Design review of a minibinder against a bacterial PHP domain-containing protein

The target was a PHP domain-containing protein from bacteria, with this sequence: MGLKLDLHTHCYEATLSTDVDAIKKIVNAVKARNLDGVAITEHIDKDYGYRVKEIVEEHFDNAILIIPGQEMNTDLLHVQVVELYISDNTIFRFVAHPYHVTDFSRYVAAHADELHGVEIENFQHRWEMNQIDKHRIQAIAVEHGLMLLTNSDAHSLDDIGRYYNEVDLEELYMRIAQKRCQDTSNER

The starting binder was: QYSRKEALEIIIAILIEALLIAEEMMKILKKNGNGKGNKEILRELFKMYDGLQFLIRRLRRELEQQ

A model of the two together, with the target as the first chain:
Amino acid sequence: MGLKLDLHTHCYEATLSTDVDAIKKIVNAVKARNLDGVAITEHIDKDYGYRVKEIVEEHFDNAILIIPGQEMNTDLLHVQVVELYISDNTIFRFVAHPYHVTDFSRYVAAHADELHGVEIENFQHRWEMNQIDKHRIQAIAVEHGLMLLTNSDAHSLDDIGRYYNEVDLEELYMRIAQKRCQDTSNER
Amino acid sequence: QYSRKEALEIIIAILIEALLIAEEMMKILKKNGNGKGNKEILRELFKMYDGLQFLIRRLRRELEQQ
């Protein structure tokens, strides 16, 4: 079946450390939630996710899957996009916590070929997310082939995995590939 | 003088600049290591960053309902 993955976490904010001992705490938190892995998606850079992945490989026998990523602000429309660096040439992009449905709609209309998912549930901001028109978000997602995601947006180790997805990694690759094939056809 | 719409646009722009500067400062402090003072400043900057994001979202919602 699929992997149990939390695809939106701020583990550096939780630990404020790059040390092996701090990263052990991340590994333990992921295992305590019976997750298969986590994406590390900091605001400030992508480096922490790669550091965590390196340490998990070198010191923890790849006990959990680490997907490096970053949560990025967009061109001042207050839409945030998470990039997941699945491999060197493969980036899965999803819109995080779309609080402003109109801004989400505008952003998707302009960038649909670069987007593969949208966060429909976010534990950290669940009160705000419970007040939006999720039917409209879902309709836009169906129209543009966006995967619906549920993530923690954890800023503490205790919150890792409070929401998660059951994900087939092949589906992530397929959604990326489908957008690239469509884009190539349209350019011709 | 500024209309309500103009004031909202101006304050949002200022807050976005503050957010971007806070990001740069957090990168600088992370690069300069794990000193005790740096961690305390980083913790406060992360709190401020979260607050700025919330305020910007709230004010954007207010502007959109104009």

The structures and binding effects described here all came from prediction, not measurement.

The first mutant made two changes in the binder's second helix, R43→Y and R57→L. R43 had rested against target L16, while R57 had lain on target Y99 and formed a salt bridge with E128. In a word, the prediction was worse. Both new side chains kept the packing, but leucine could not pair with E128, so losing the charged tip at position 57 was one possible cause.

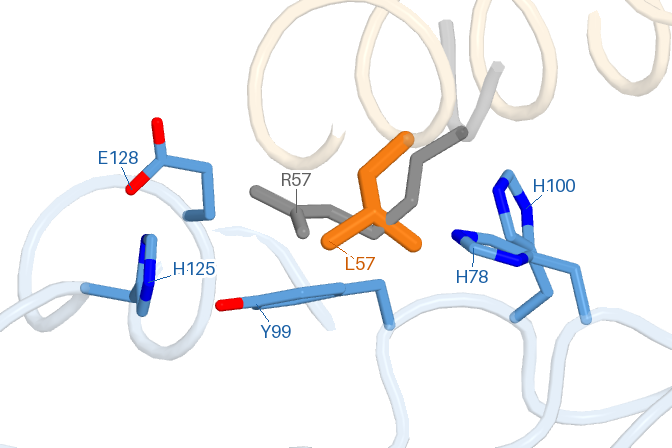
R57→L, with the old side chain in gray, the new one in orange, and target residues including Y99 and E128 in blue. These views use one predicted model apiece and draw its polar contacts as dashes; the text follows the consensus of the predictions, so the two can differ.

The next mutant combined M26→L, in the first helix, with R57→D. M26 had touched target I44, and R57 target Y99 and E128. In predicted binding, the pair made the binder inferior to the working design. No reliable pose emerged. Aspartate near target E128 could have been repelled, though the changes were not separated.

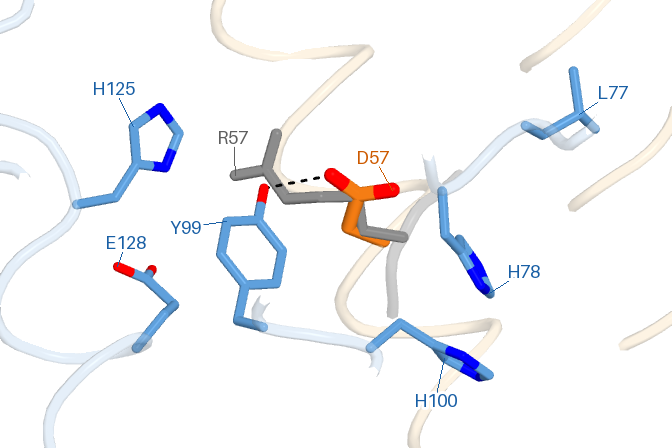
R57→D near target Y99, H100 and E128.

R60→L and R61→V replaced two arginines late in the second helix. R60 had contacted target H78 and paired with D103, and R61 had paired with target E128. With these changes, the target was expected to be held about as tightly, and they were not kept. L60 still met H78, and V61 lay against target E128 and Q131. Binder R57 traded its salt bridge for a hydrogen bond to target Q80, suggesting that the ion pairs here were replaceable.

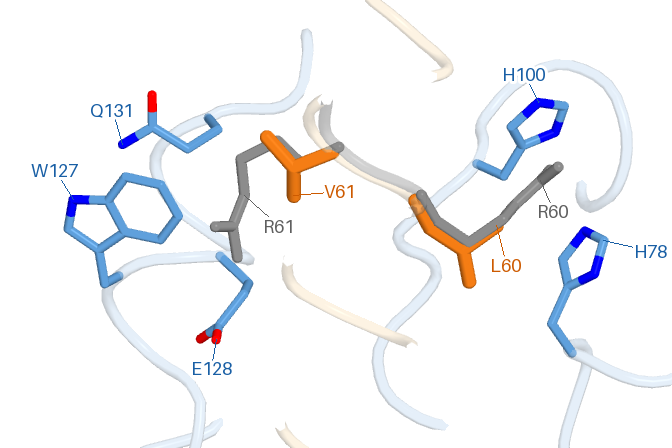
R60→L and R61→V near target H78, E128 and Q131, with the old binder laid onto the new pose.

I16→V, E23→N and K39→M came together. Binder I16 had grazed target H78, E23 had hydrogen-bonded to target N73, and K39 had leaned on target L16. Owing to these changes, the modelled complex weakened greatly. The binder could not be placed with confidence. The shorter asparagine may have failed to reach N73, but any of the three could have contributed.

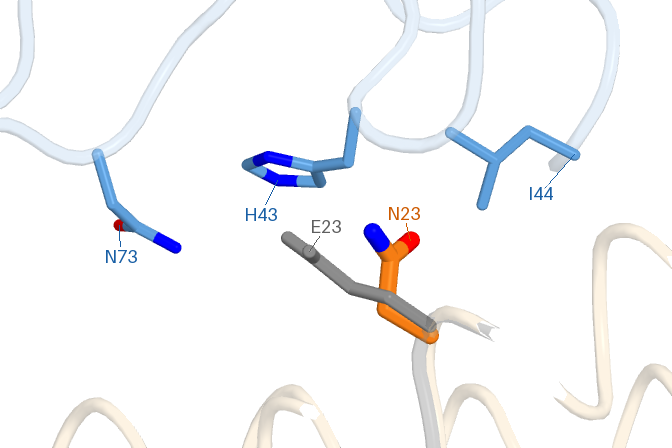
E23→N near target H43, I44 and N73, with the mutant laid onto the earlier pose.

Y49→W was paired with R60→Q. Y49, midway along the second helix, had packed against target H43 and hydrogen-bonded to N73, while R60 had engaged target H78 and D103. As a result of the pair, much predicted affinity was lost, and the pose was uncertain. Since position 60 had tolerated leucine, suspicion fell on tryptophan, which is bulkier than tyrosine and lacks its hydroxyl.

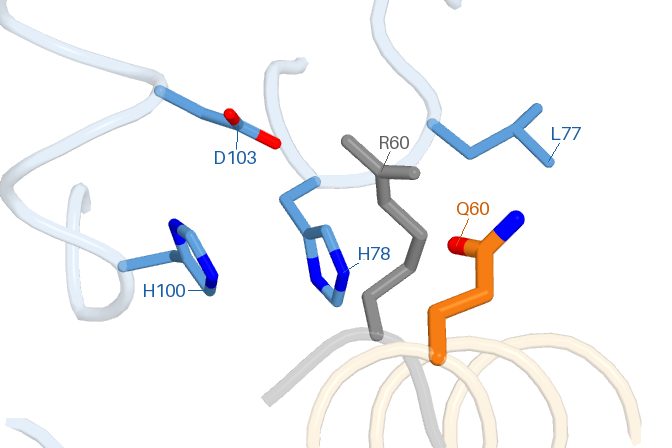
R60→Q near target H78 and D103.

F46→K, Q53→N and R57→A ran along one face of the second helix. F46 had covered target Y12, E13 and L16, Q53 had hydrogen-bonded to target Q80, and R57 had reached target Y99 and E128. For this mutant, computed binding deteriorated. There was no dependable structure to inspect, but removing an aromatic ring and shortening two polar side chains plausibly loosened several contacts at once.

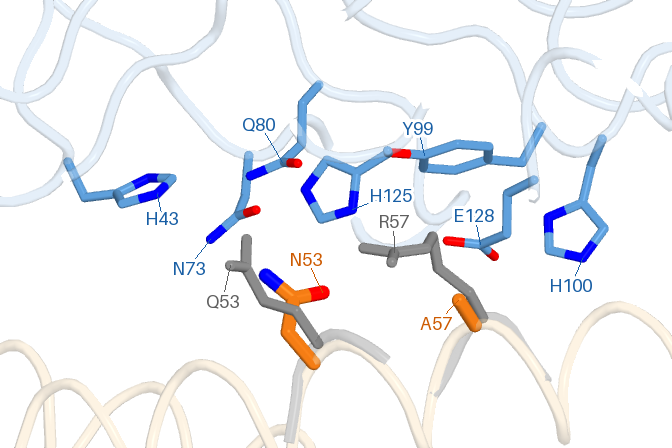
R57→A and Q53→N near target Q80, Y99 and E128, with the mutant laid onto the earlier pose.

L42→P was tried alongside R57→L. Binder L42 had only brushed target Y12 and L16, whereas R57 had met target Y99 and E128. The predicted verdict, in short, was far worse, with no settled binding mode. Proline lacks the backbone NH that a helix needs, which may explain a larger drop than in the earlier mutant carrying L57.

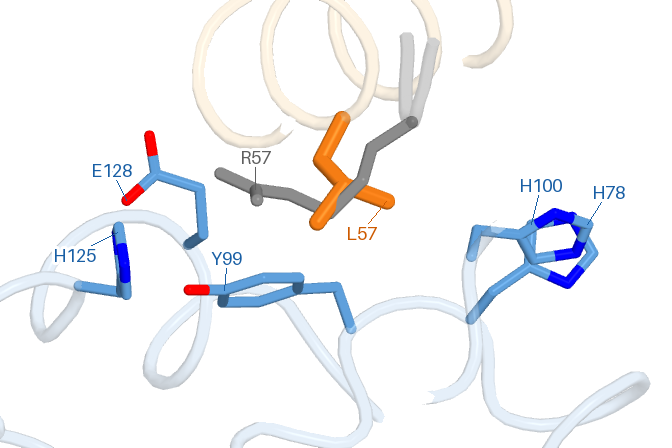
R57→L beside target Y99, H125 and E128.

Another mutant carried I12→G, R43→E and R61→S. Binder I12 had made no lasting target contact, R43 had touched target L16, and R61 had paired with target E128. In modelled binding, it was far inferior to the working design, and its contacts could not be trusted. Glycine may have destabilized the first helix, and the loss of positive charge may have suited this acidic site poorly.

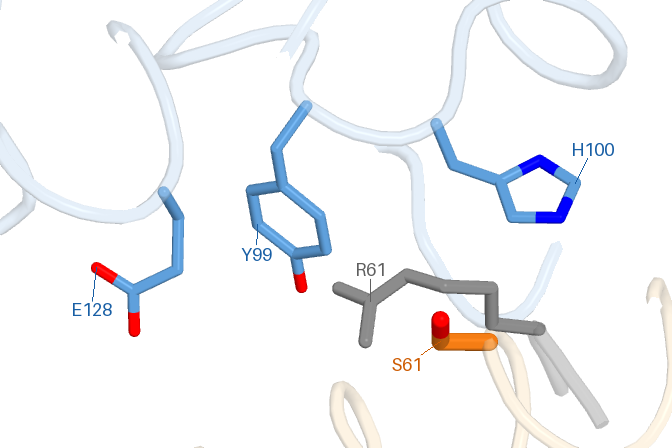
R61→S near target Y99, H100 and E128.

R57→K was made alone, at the arginine that had spanned target Y99 and E128. Had it been adopted, the predicted hold on the target would have been about equal, so arginine stayed. Lysine kept the Y99 packing and, in place of the salt bridge, hydrogen-bonded to target Q80, H97 and the backbone of H100. The position seemed to want a long, positive side chain more than any particular partner.

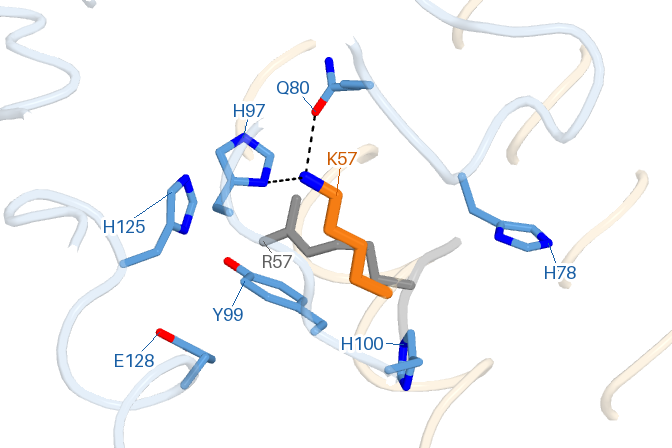
R57→K among target Q80, H97, Y99 and H100.

F46→Y added a hydroxyl to the binder ring that had sat on target Y12, E13 and L16. Owing to this single change, the computed complex weakened. Tyrosine touched the same residues, so the contacts did not explain the loss.

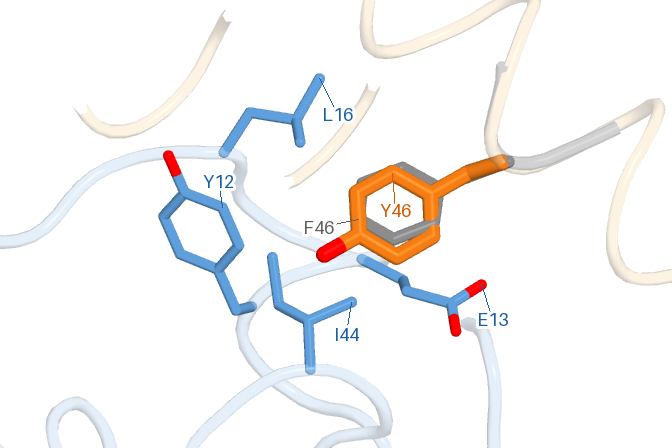
F46→Y beside target Y12, E13 and L16.

M26→Y and Y49→T altered both helices. M26 had lain against target I44, and Y49 had engaged target H43 and N73. As a result of these changes, predicted affinity fell sharply, and no convincing pose was found. Threonine was probably too short to replace the tyrosine, and a rigid ring at position 26 may have crowded I44.

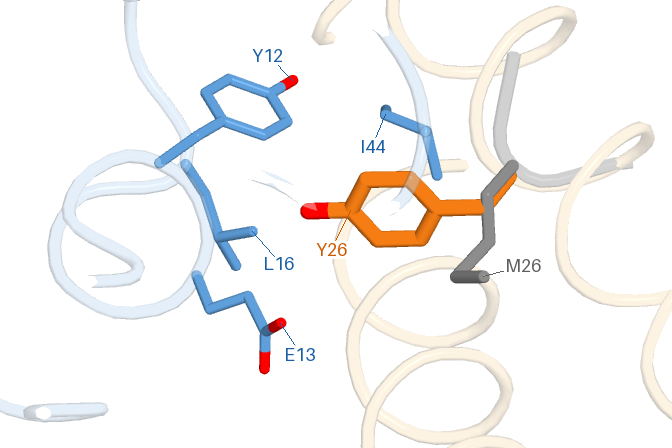
M26→Y near target Y12 and I44, with the mutant laid onto the earlier pose.

R57→Y and E64→F introduced two aromatic rings. R57 had contacted target Y99 and E128, while E64 had sat near the like charge of target D103. For this mutant, binding was predicted to deteriorate. Y57 packed against target H78, Y99 and H100, and F64 against H100. The added packing apparently did not make up for the positive charge lost at position 57.

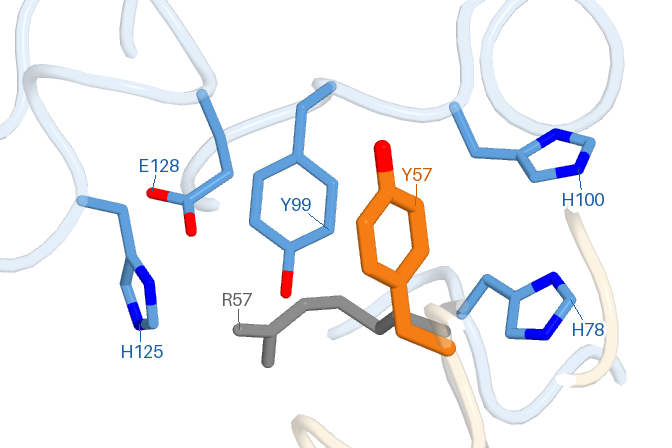
R57→Y among target H78, Y99 and H100.

F46→Y returned with D50→H and R60→Y. F46 had covered target Y12, E13 and L16, D50 had lain close to the similarly negative E13, and R60 had met target H78 and D103. In a word, the prediction was better, and this mutant became the working design. H50 hydrogen-bonded to E13 and packed against it and target H155. Y46 retained E13 and L16, and Y60 retained H78. Since F46→Y alone had hurt, exchanging repulsion for a hydrogen bond at position 50 was a plausible explanation, though no mutant isolated it.

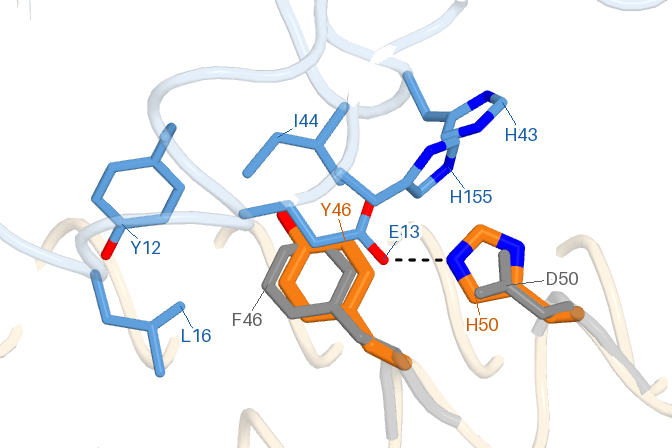
F46→Y and D50→H near target E13, L16 and H155.

On that background came L42→R, Y49→L and F54→Y. L42 had touched target L16, Y49 had engaged target H43 and N73, and F54 had skimmed target E128. In expected binding, the mutant was far inferior to the working design, and its placement was unresolved. Every mutant replacing Y49 had now fared very badly, which suggested that its ring and hydroxyl mattered, although other changes were always present.

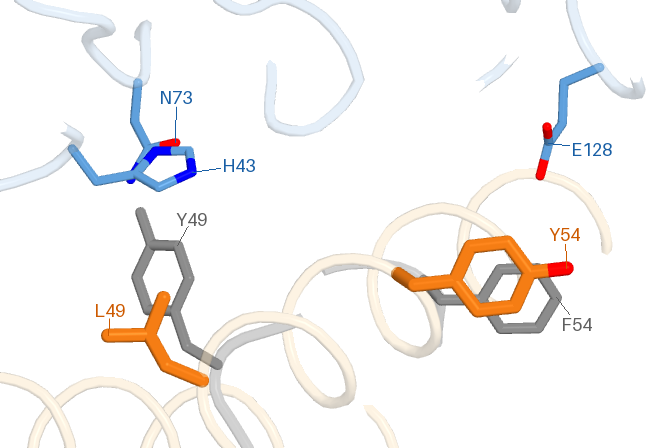
Y49→L and F54→Y near target H43, N73 and E128.

K27→R changed a first-helix lysine that had rested on target I44. With arginine there, the target was predicted to be held more tightly, and the change joined the working design. R27 kept the packing and added a hydrogen bond to the I44 backbone, while binder K30 picked up target Y48. Arginine's longer reach and extra donors probably made the new bond possible.

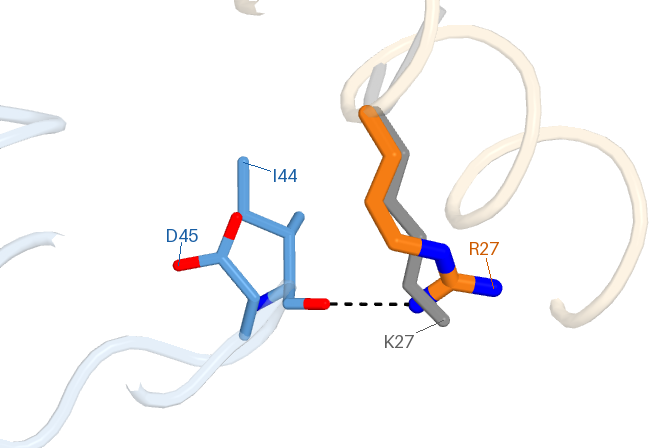
K27→R beside target I44 and D45.

K30→R was combined with R43→M. Binder K30 had packed against target Y12, I44 and Y48 and formed a salt bridge with D45, and R43 had touched target L16. As a result of the pair, a great deal of computed affinity was lost. The new residues kept all those contacts, and binder Y46 even gained target Y12, so the cause was not evident.

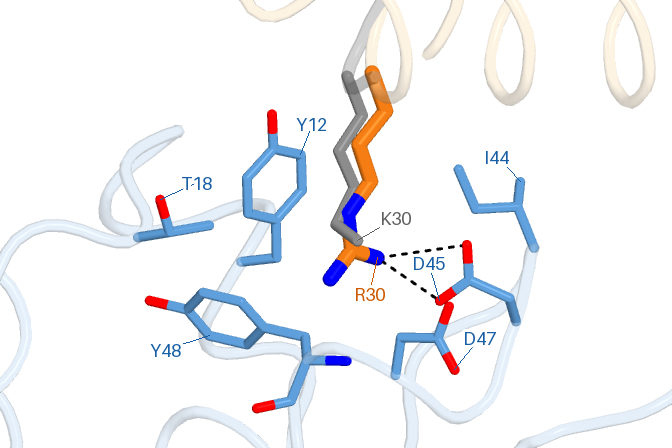
K30→R among target Y12, I44, D45 and Y48.

I12→L and I16→A changed neighbouring turns of the first helix. Binder I12 had no consistent partner on the target, and I16 had by now settled against target L77. Owing to the two changes, the modelled complex strengthened, and both were carried forward. A16 still touched L77, and binder I56 now reached it too, although K30 lost target Y48. The smaller alanine may have let L77 sit closer to the second helix, but L12 could also have helped through the binder's own packing.

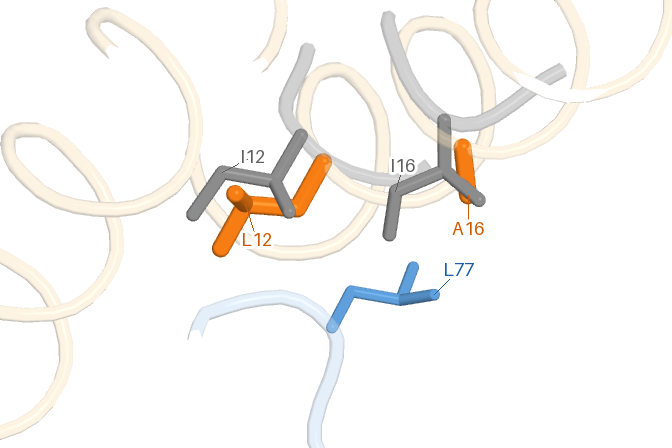
I16→A and I12→L with target L77.

M26→P replaced the first-helix methionine that had lain on target I44. For this mutant, predicted binding deteriorated severely. Proline made no stable target contact, and binder K30 also lost I44, although E23 gained it and L42 gained target Y12. Both the missing side chain and a distorted helix were likely causes.

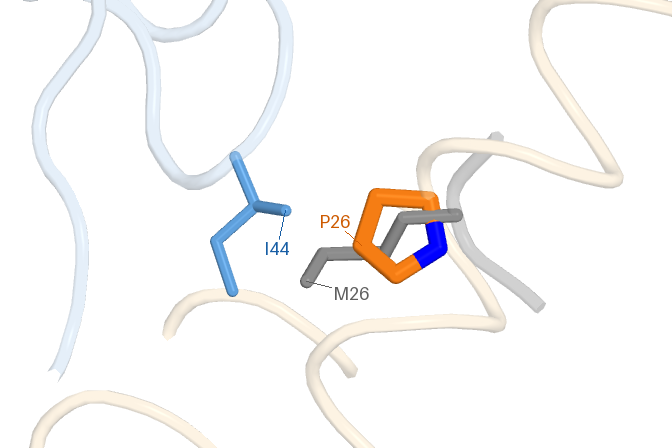
M26→P with target I44.

The best design carried I12→L, I16→A, K27→R, F46→Y, D50→H and R60→Y. It was predicted to bind far better than the start, with a confidently modelled interface, and its sequence was: QYSRKEALEIILAILAEALLIAEEMMRILKKNGNGKGNKEILRELYKMYHGLQFLIRRLYRELEQQ

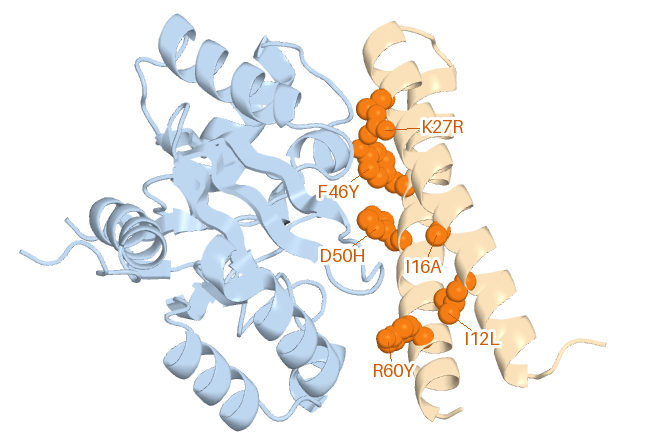
The final complex, with the target in pale blue, the binder in pale orange and the side chains that differ from the start as orange spheres.

On the binder's first helix, the predictions favored long side chains around target I44: methionine at 26 for packing, arginine at 27 to reach the backbone, and lysine at 30 to pair with target D45. K27→R was the only gain traced to a single change. Binder E23 supplied a hydrogen bond to target N73, and a small residue at 16, together with leucine at 12, suited the area around target L77.

On the second helix, they favored tyrosine at 49 against target H43 and N73, and arginine or lysine at 57 over target Y99. Histidine at 50 appeared to suit target E13 better than an acid did. An aromatic ring at 46 covered target E13 and L16, though tyrosine alone did worse than phenylalanine, and binder K39, L42 and R43 also lined L16. Positions 60 and 61 accepted uncharged side chains.

The predictions argued against proline in either helix and, on evidence from combined changes only, against glycine at 12, replacing binder Y49 or R43, and removing the positive charge at 57.